# Side-chain requirements of a minibinder for an ABM domain-containing protein

The target, an ABM domain-containing protein from Desulfobacterales, had the sequence: MQWTEIIHVRAFSQDFRERALEEAQELSLTGAPEALEAITLWRRSDLPTDLNIVLRWSEQQDQQAHSSVGLQLAKSFSRFGWVSHSMWSDPKGIGKTDHAKRALNMDDAQEVKLTLP

The starting design, an 83-residue minibinder, had the sequence: MSESEKALEKIRKILKRFRKGYRAAEAGEEVEEEEEEEIVLSEKELEVLNAALDAFNLKAAKDKDPERAYEIGEREARRVLGQ

Structure prediction before any mutation:
Amino acid sequence: MQWTEIIHVRAFSQDFRERALEEAQELSLTGAPEALEAITLWRRSDLPTDLNIVLRWSEQQDQQAHSSVGLQLAKSFSRFGWVSHSMWSDPKGIGKTDHAKRALNMDDAQEVKLTLP
Amino acid sequence: MSESEKALEKIRKILKRFRKGYRAAEAGEEVEEEEEEEIVLSEKELEVLNAALDAFNLKAAKDKDPERAYEIGEREARRVLGQ
């Protein structure tokens, strides 16, 4: 079961967001649990003070517990602002690529037409 | 003190930290967190905080005026709390 763990850094300023991003770019998977597949870093495009550090996990033993890696990151990055820490599971993809079907194990999934307000 | 007033007081403390952090960034300084008390928020209070910080950071980034950003963030907190 795949999990996404998000460390949302709400920095004091755009400058602190960039400092946080510079530090996050030095993160390494070396020595990390094997279940940690990737770390991706995202600047929030509609608010220049926010950064997401996104951890992708292949498996987690306790679905409602923060990982030790995530807790360490949340504590370390709190010096740049306020940190919100969340866990997300059971991704569902709606798209044109086989990646979405493979990532979600989309048994009998069909393309769905969405009407947006 | 009502629950809404207690919540708003917590949000004000965090907004003051953000105002101070913005000024530190302008001065090229660090912000020390070791002297600040841990603020524990309920789910509702976190919702209020997120709305207030959205407003604060948008205003601060746009106008580079942390005093006004504080006012805007605090106003948004009151709006979400129904005050």

The target site combined strand residues, including Arg10, Ala11, Gly81 and Trp82, with loops bearing Phe12 and the stretch from Arg44 to Thr49. Helices contributed Phe16, Arg19 and Arg79. The binder met this aromatic and charged surface with two helices and their connecting loop.

Each design introduced one or more replacements into the current lead, the best binder up to that point. All structures and effects on binding were computed, and none was tested experimentally.

## 1. Leu53→Asn

Leu53, in the binder's second helix, rested against target Arg10. Binding after Leu53→Asn was predicted to be far weaker, and the starting design remained the current lead. The variant could not be placed reliably on the target. A shorter, polar amide probably made a poor partner for the hydrocarbon stem of the arginine.

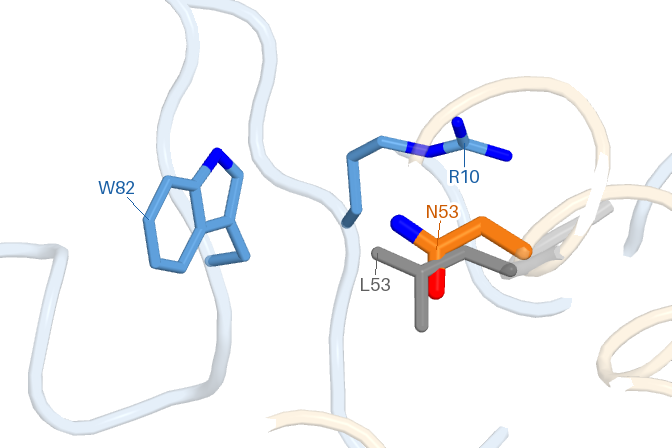
Leu53→Asn overlaid on the earlier pose, with the old side chain in gray, the new one in orange and target Arg10 and Trp82 in blue. Dashes in these pictures mark polar contacts in a single prediction; some don't hold up in repeat predictions, and the text doesn't count them.

## 2. Ala61→Leu

Ala61, further along the second helix, only grazed target Pro48. The model suggested that Ala61→Leu left affinity much higher than before, and this design became the current lead. Leucine packed against the proline, although binder Tyr22 lost contact with target Ser13. The longer nonpolar side chain presumably covered a surface that alanine could scarcely reach.

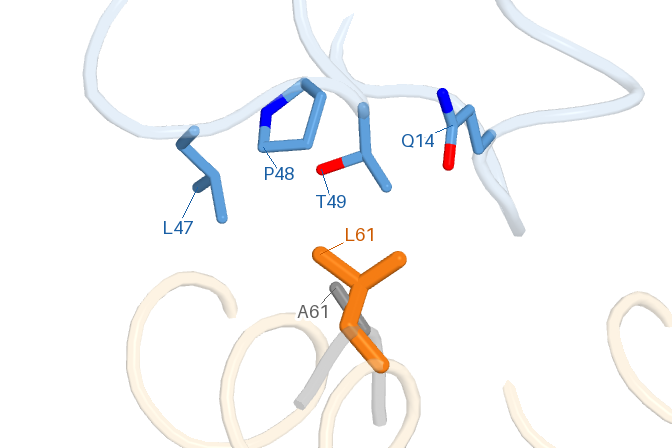
Ala61→Leu beside target Gln14, Leu47, Pro48 and Thr49.

## 3. Phe18→Tyr

Phe18, in the binder's first helix, lay among target Arg10, Ala11, Phe12, Gly81 and Trp82. The Phe18→Tyr variant was dropped, as it was predicted to bind far worse. No dependable bound arrangement emerged. The added hydroxyl may have been hard to accommodate in this particular design, but there were no reliable contacts to confirm that.

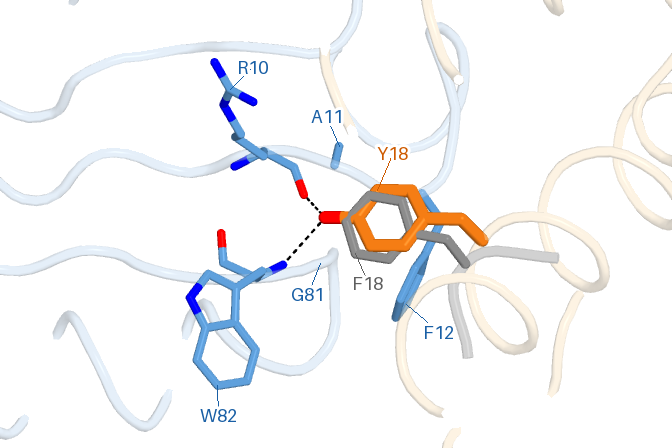
Phe18→Tyr among target Arg10, Ala11, Phe12, Gly81 and Trp82.

## 4. Leu53→Phe + Phe56→Tyr + Leu61→Thr

On the binder's second helix, Leu53 touched target Arg10, Phe56 brushed Phe12, and Leu61 covered Pro48. The computed effect of replacing all three was strongly detrimental to affinity, and none of the replacements was kept. The binder's position became uncertain. Crowding at position 53 or loss of the leucine at 61 could have contributed, but their effects could not be separated.

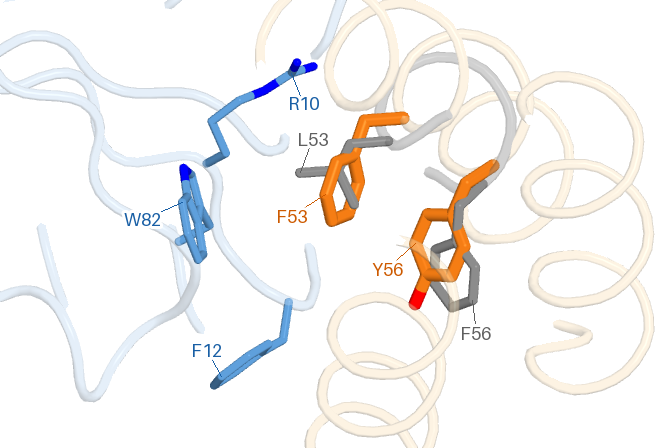
Leu53→Phe + Phe56→Tyr overlaid on the earlier pose, with target Arg10, Phe12 and Trp82.

## 5. Asn57→Gln

Asn57, in the binder's second helix, hydrogen-bonded to target Thr49 and the Ala11 backbone while packing against Leu47 and Thr49. Asn57→Gln seemed to enhance predicted affinity and joined Leu61 in the current lead. Glutamine kept the packing and the bond to Ala11, but exchanged the Thr49 bond for one to the target's Phe12 backbone. Its extra methylene probably brought the amide within better reach of that main chain.

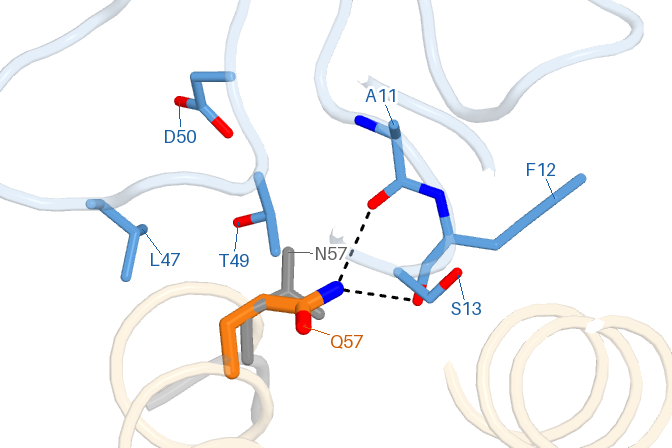
Asn57→Gln with target Ala11, Phe12, Leu47 and Thr49.

## 6. Phe18→Leu

The ring of binder Phe18 spanned the target from Arg10, Ala11 and Phe12 to Gly81 and Trp82. Binding after Phe18→Leu was predicted to be much weaker, so phenylalanine stayed. Leucine retained only the Phe12 contact, the binder shifted, and its Leu41 and Leu49 left target Trp82. A smaller, branched side chain apparently could not bridge the site as the flat ring did.

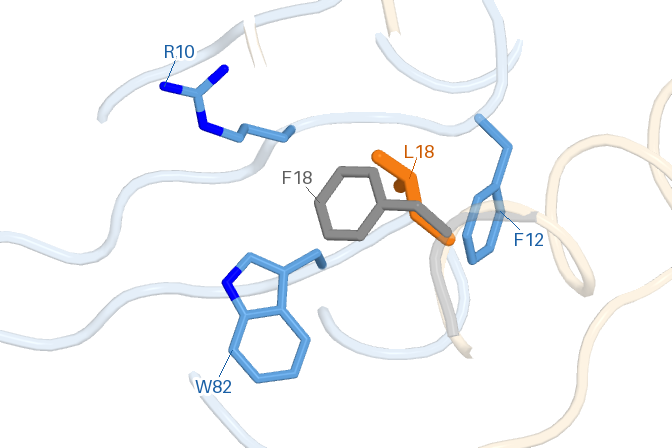
Phe18→Leu with target Arg10, Phe12 and Trp82, the old binder overlaid on the new pose.

## 7. Gln57→Val

Binder Gln57 bonded to the target backbone at Ala11 and Phe12. The model suggested that Gln57→Val left affinity lower than before, and the replacement was discarded. Valine preserved packing against target Leu47 and Thr49 but could make neither hydrogen bond, and binder Asp54 lost its salt bridge to target Arg44. Packing alone therefore seemed insufficient here.

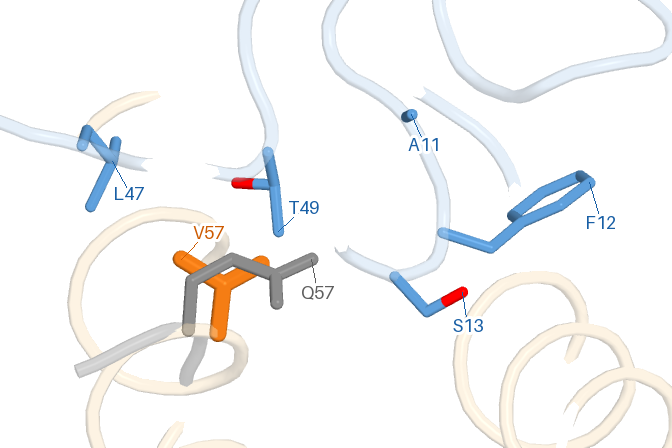
Gln57→Val with target Ala11, Phe12, Leu47 and Thr49.

## 8. Leu58→Phe

Leu58, in the binder's second helix, lay against target Leu47. The Leu58→Phe variant was expected to bind worse and was set aside. The ring still touched Leu47, but hydrogen bonds were lost between binder Gln57 and target Phe12, and between the binder's Asn50 backbone and target Arg10. Despite new contacts elsewhere, the added bulk may have unsettled the helix.

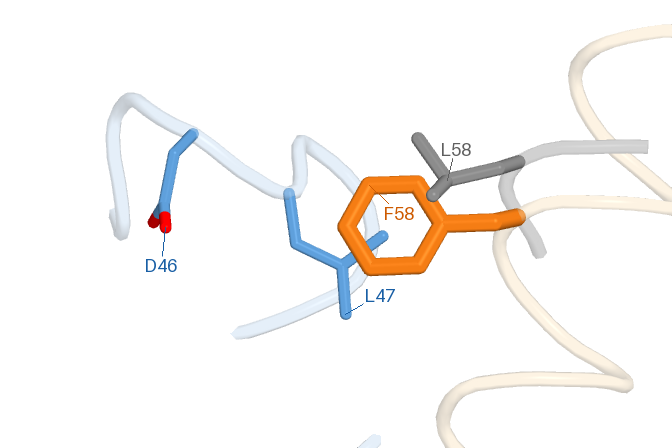
Leu58→Phe beside target Asp46 and Leu47.

## 9. Ser4→Pro + Ala25→Gly + Leu58→Arg

In the binder's first helix, Ser4 had no lasting target contact and Ala25 touched target Asp15 and Phe16; in the second, Leu58 met target Leu47. The predicted effect of the three replacements on affinity was beneficial, and all entered the current lead.

Arg58 kept the Leu47 contact and added both a salt bridge to target Asp46 and a hydrogen bond to its backbone, although it approached the target's positively charged Arg44. Pro4 made no steady contact, and Gly25 only skimmed the surface. Charge pairing offered a plausible explanation, but no design isolated the arginine's contribution.

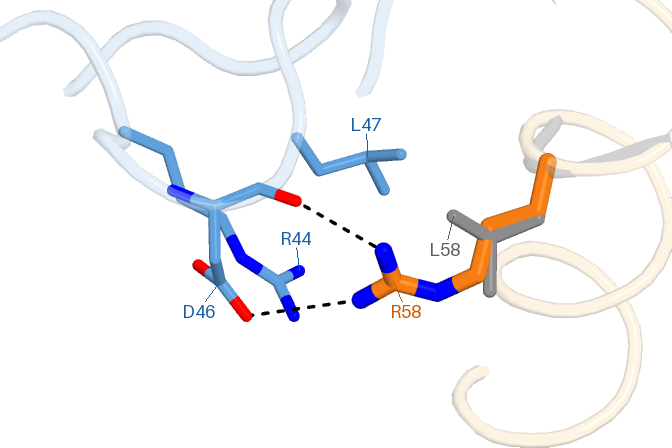
Leu58→Arg with target Arg44, Asp46 and Leu47.

## 10. Phe18→Tyr

Binder Phe18 still contacted target Arg10, Ala11, Phe12, Gly81 and Trp82. In this background, Phe18→Tyr seemed to leave predicted affinity about intact, and the current lead was retained. Tyrosine kept most of the packing and hydrogen-bonded to the backbones of Arg10 and Trp82, perhaps just repaying the cost of burying its hydroxyl. The contrast with design 3 suggested that tolerance of tyrosine depended on the rest of the binder.

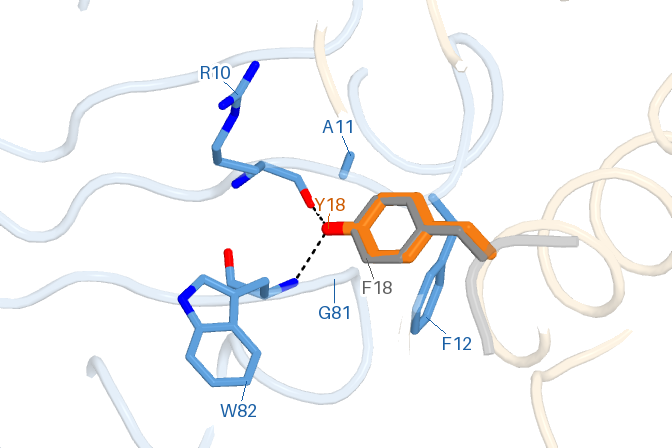
Phe18→Tyr surrounded by target Arg10, Ala11, Phe12, Gly81 and Trp82.

## 11. Leu41→Phe

Leu41, in the binder's loop, leaned on target Trp82. Modelled binding after Leu41→Phe was about the same, and leucine was kept. Phenylalanine met the same tryptophan. Binder Arg17, Tyr22 and Leu53 gained contacts while Asn50 and Gln57 lost hydrogen bonds, changes that may have cancelled out.

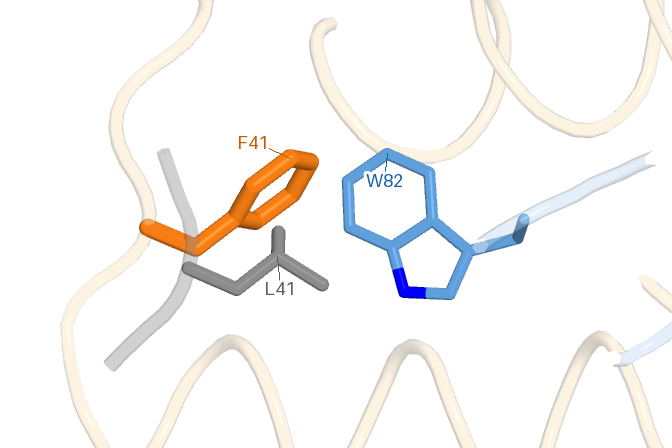
Leu41→Phe beside target Trp82.

## 12. Ile14→Met + Gly25→Asn + Gln57→Thr

Ile14, in the binder's first helix, touched target Trp82; Gly25 grazed target Asp15, Phe16 and Arg19; and Gln57 bonded to the target backbone. The model suggested that these replacements left affinity far lower, and none was carried forward. Met14 still met Trp82, and Asn25 gained hydrogen bonds to Asp15 and Arg19, but Thr57 lacked those to target Ala11 and Phe12. Threonine's short reach was a likely contributor, by analogy with valine, although it was not tested alone.

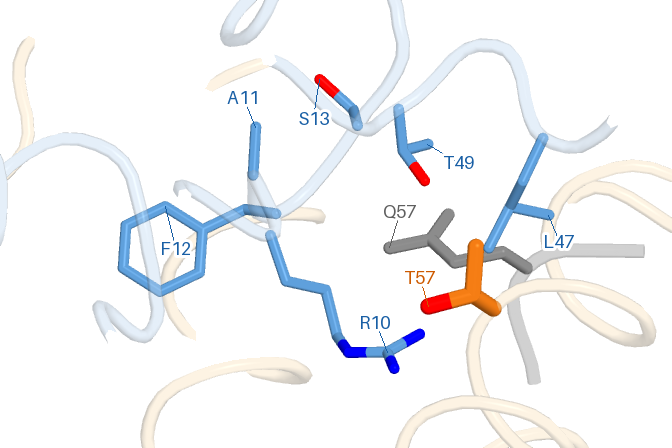
Gln57→Thr with target Ala11, Phe12, Leu47 and Thr49.

## 13. Leu53→His

Binder Leu53 lay along target Arg10. The Leu53→His variant was predicted to bind much worse and was rejected. Histidine still touched Arg10, but the binder's Asn50 backbone lost its bond to that residue, and binder Phe18 and Ala24 lost some packing. As with asparagine, a polar side chain of different shape appeared to be a poor substitute for leucine.

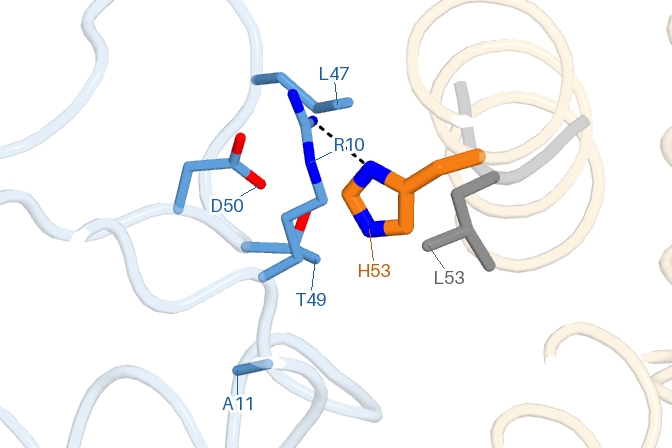
Leu53→His near target Arg10, Ala11, Leu47, Thr49 and Asp50.

## 14. Gly25→Leu + Leu41→Trp + Arg58→Ser

Binder Gly25 lay close to target Asp15 and Phe16, Leu41 touched target Trp82, and Arg58 paired with target Asp46. The combined effect on computed affinity was severely detrimental, leaving the current lead unchanged. Leu25 packed against Asp15 and Phe16, and Trp41 against Trp82, whereas Ser58 made no persistent contact. Losing the arginine's interactions may have mattered, as may the added bulk at the other two positions.

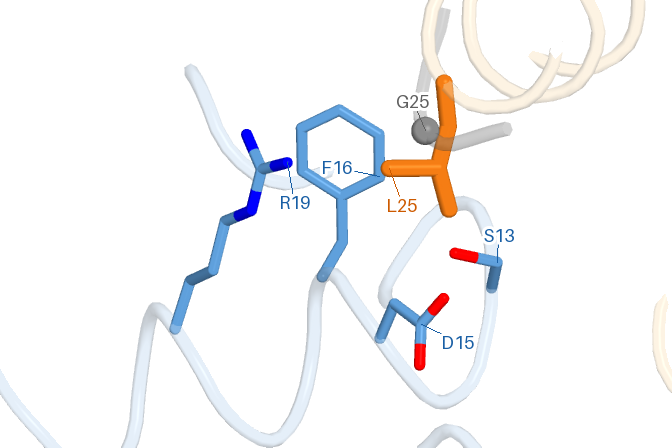
Gly25→Leu with target Ser13, Asp15, Phe16 and Arg19.

## 15. Ala24→Val + Leu46→Phe + Gln57→Asn

Ala24, in the binder's first helix, touched target Phe16. In the second, Leu46 brushed target Trp82 and Ser84, and Gln57 bonded to target Ala11 and Phe12. Together the replacements seemed to diminish predicted affinity and were not adopted. Val24 lost steady contact, Phe46 settled against Ser84, and Asn57 traded the Phe12 bond for one to target Thr49. Reversing design 5 probably accounted for part of the decline.

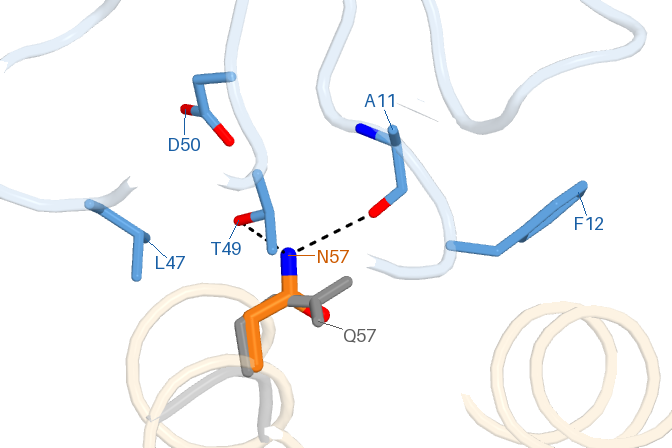
Gln57→Asn with target Ala11, Phe12, Leu47 and Thr49, the old binder overlaid on the new pose.

## 16. Glu29→Ser

Glu29, in the binder's loop, hydrogen-bonded through its backbone to target Arg19. Binding after Glu29→Ser was predicted to be essentially the same, and glutamate stayed. Serine made the same bond, consistent with a main-chain interaction that depended little on the side chain.

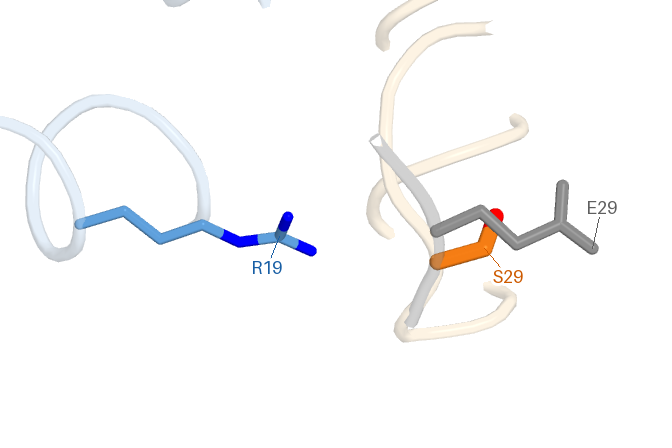
Glu29→Ser beside target Arg19.

## 17. Phe18→Ala

Binder Phe18 linked the target's Arg10–Phe12 segment with Gly81 and Trp82. The model suggested that Phe18→Ala left affinity far lower than before, and the ring was retained. Alanine scarcely reached target Phe12, and binder Ala24, Glu29 and Leu41 lost their contacts too. As with leucine, removing the ring appeared to loosen the surrounding interface.

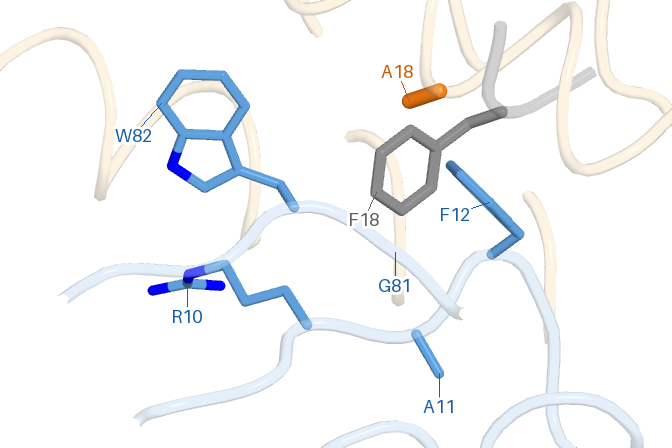
Phe18→Ala among target Arg10, Ala11, Phe12, Gly81 and Trp82.

## The resulting design and the target's preferences

The best design overall carried Ser4→Pro + Ala25→Gly + Asn57→Gln + Leu58→Arg + Ala61→Leu. Its interface was modelled with confidence, and it was predicted to bind far better than the starting design.

Its sequence was: MSEPEKALEKIRKILKRFRKGYRAGEAGEEVEEEEEEEIVLSEKELEVLNAALDAFQRKALKDKDPERAYEIGEREARRVLGQ

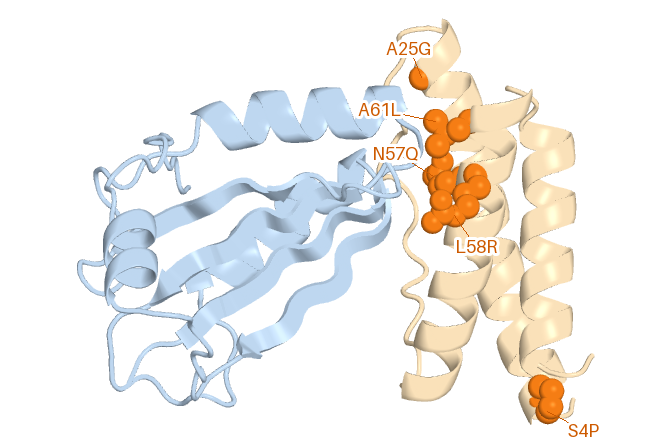
The final complex, with the target in pale blue, the binder in pale orange and side chains differing from the start as orange spheres.

The predictions favored an aromatic ring at binder position 18, bridging target Phe12 and Trp82, with phenylalanine more dependable than tyrosine. On the second helix they favored leucine at 53 against target Arg10, glutamine at 57 to reach the target backbone at Ala11 and Phe12, and leucine at 61 against target Pro48. Arginine at 58 complemented target Asp46, although its support came only from combined replacements. Binder Asn50 and Asp54 supplied further polar contacts to target Arg10 but were never varied.

Binder position 41 tolerated phenylalanine and position 29 serine, without predicted gain. The predictions argued against smaller, nonaromatic residues at 18, polar residues at 53, side chains shorter than glutamine at 57, and phenylalanine at 58.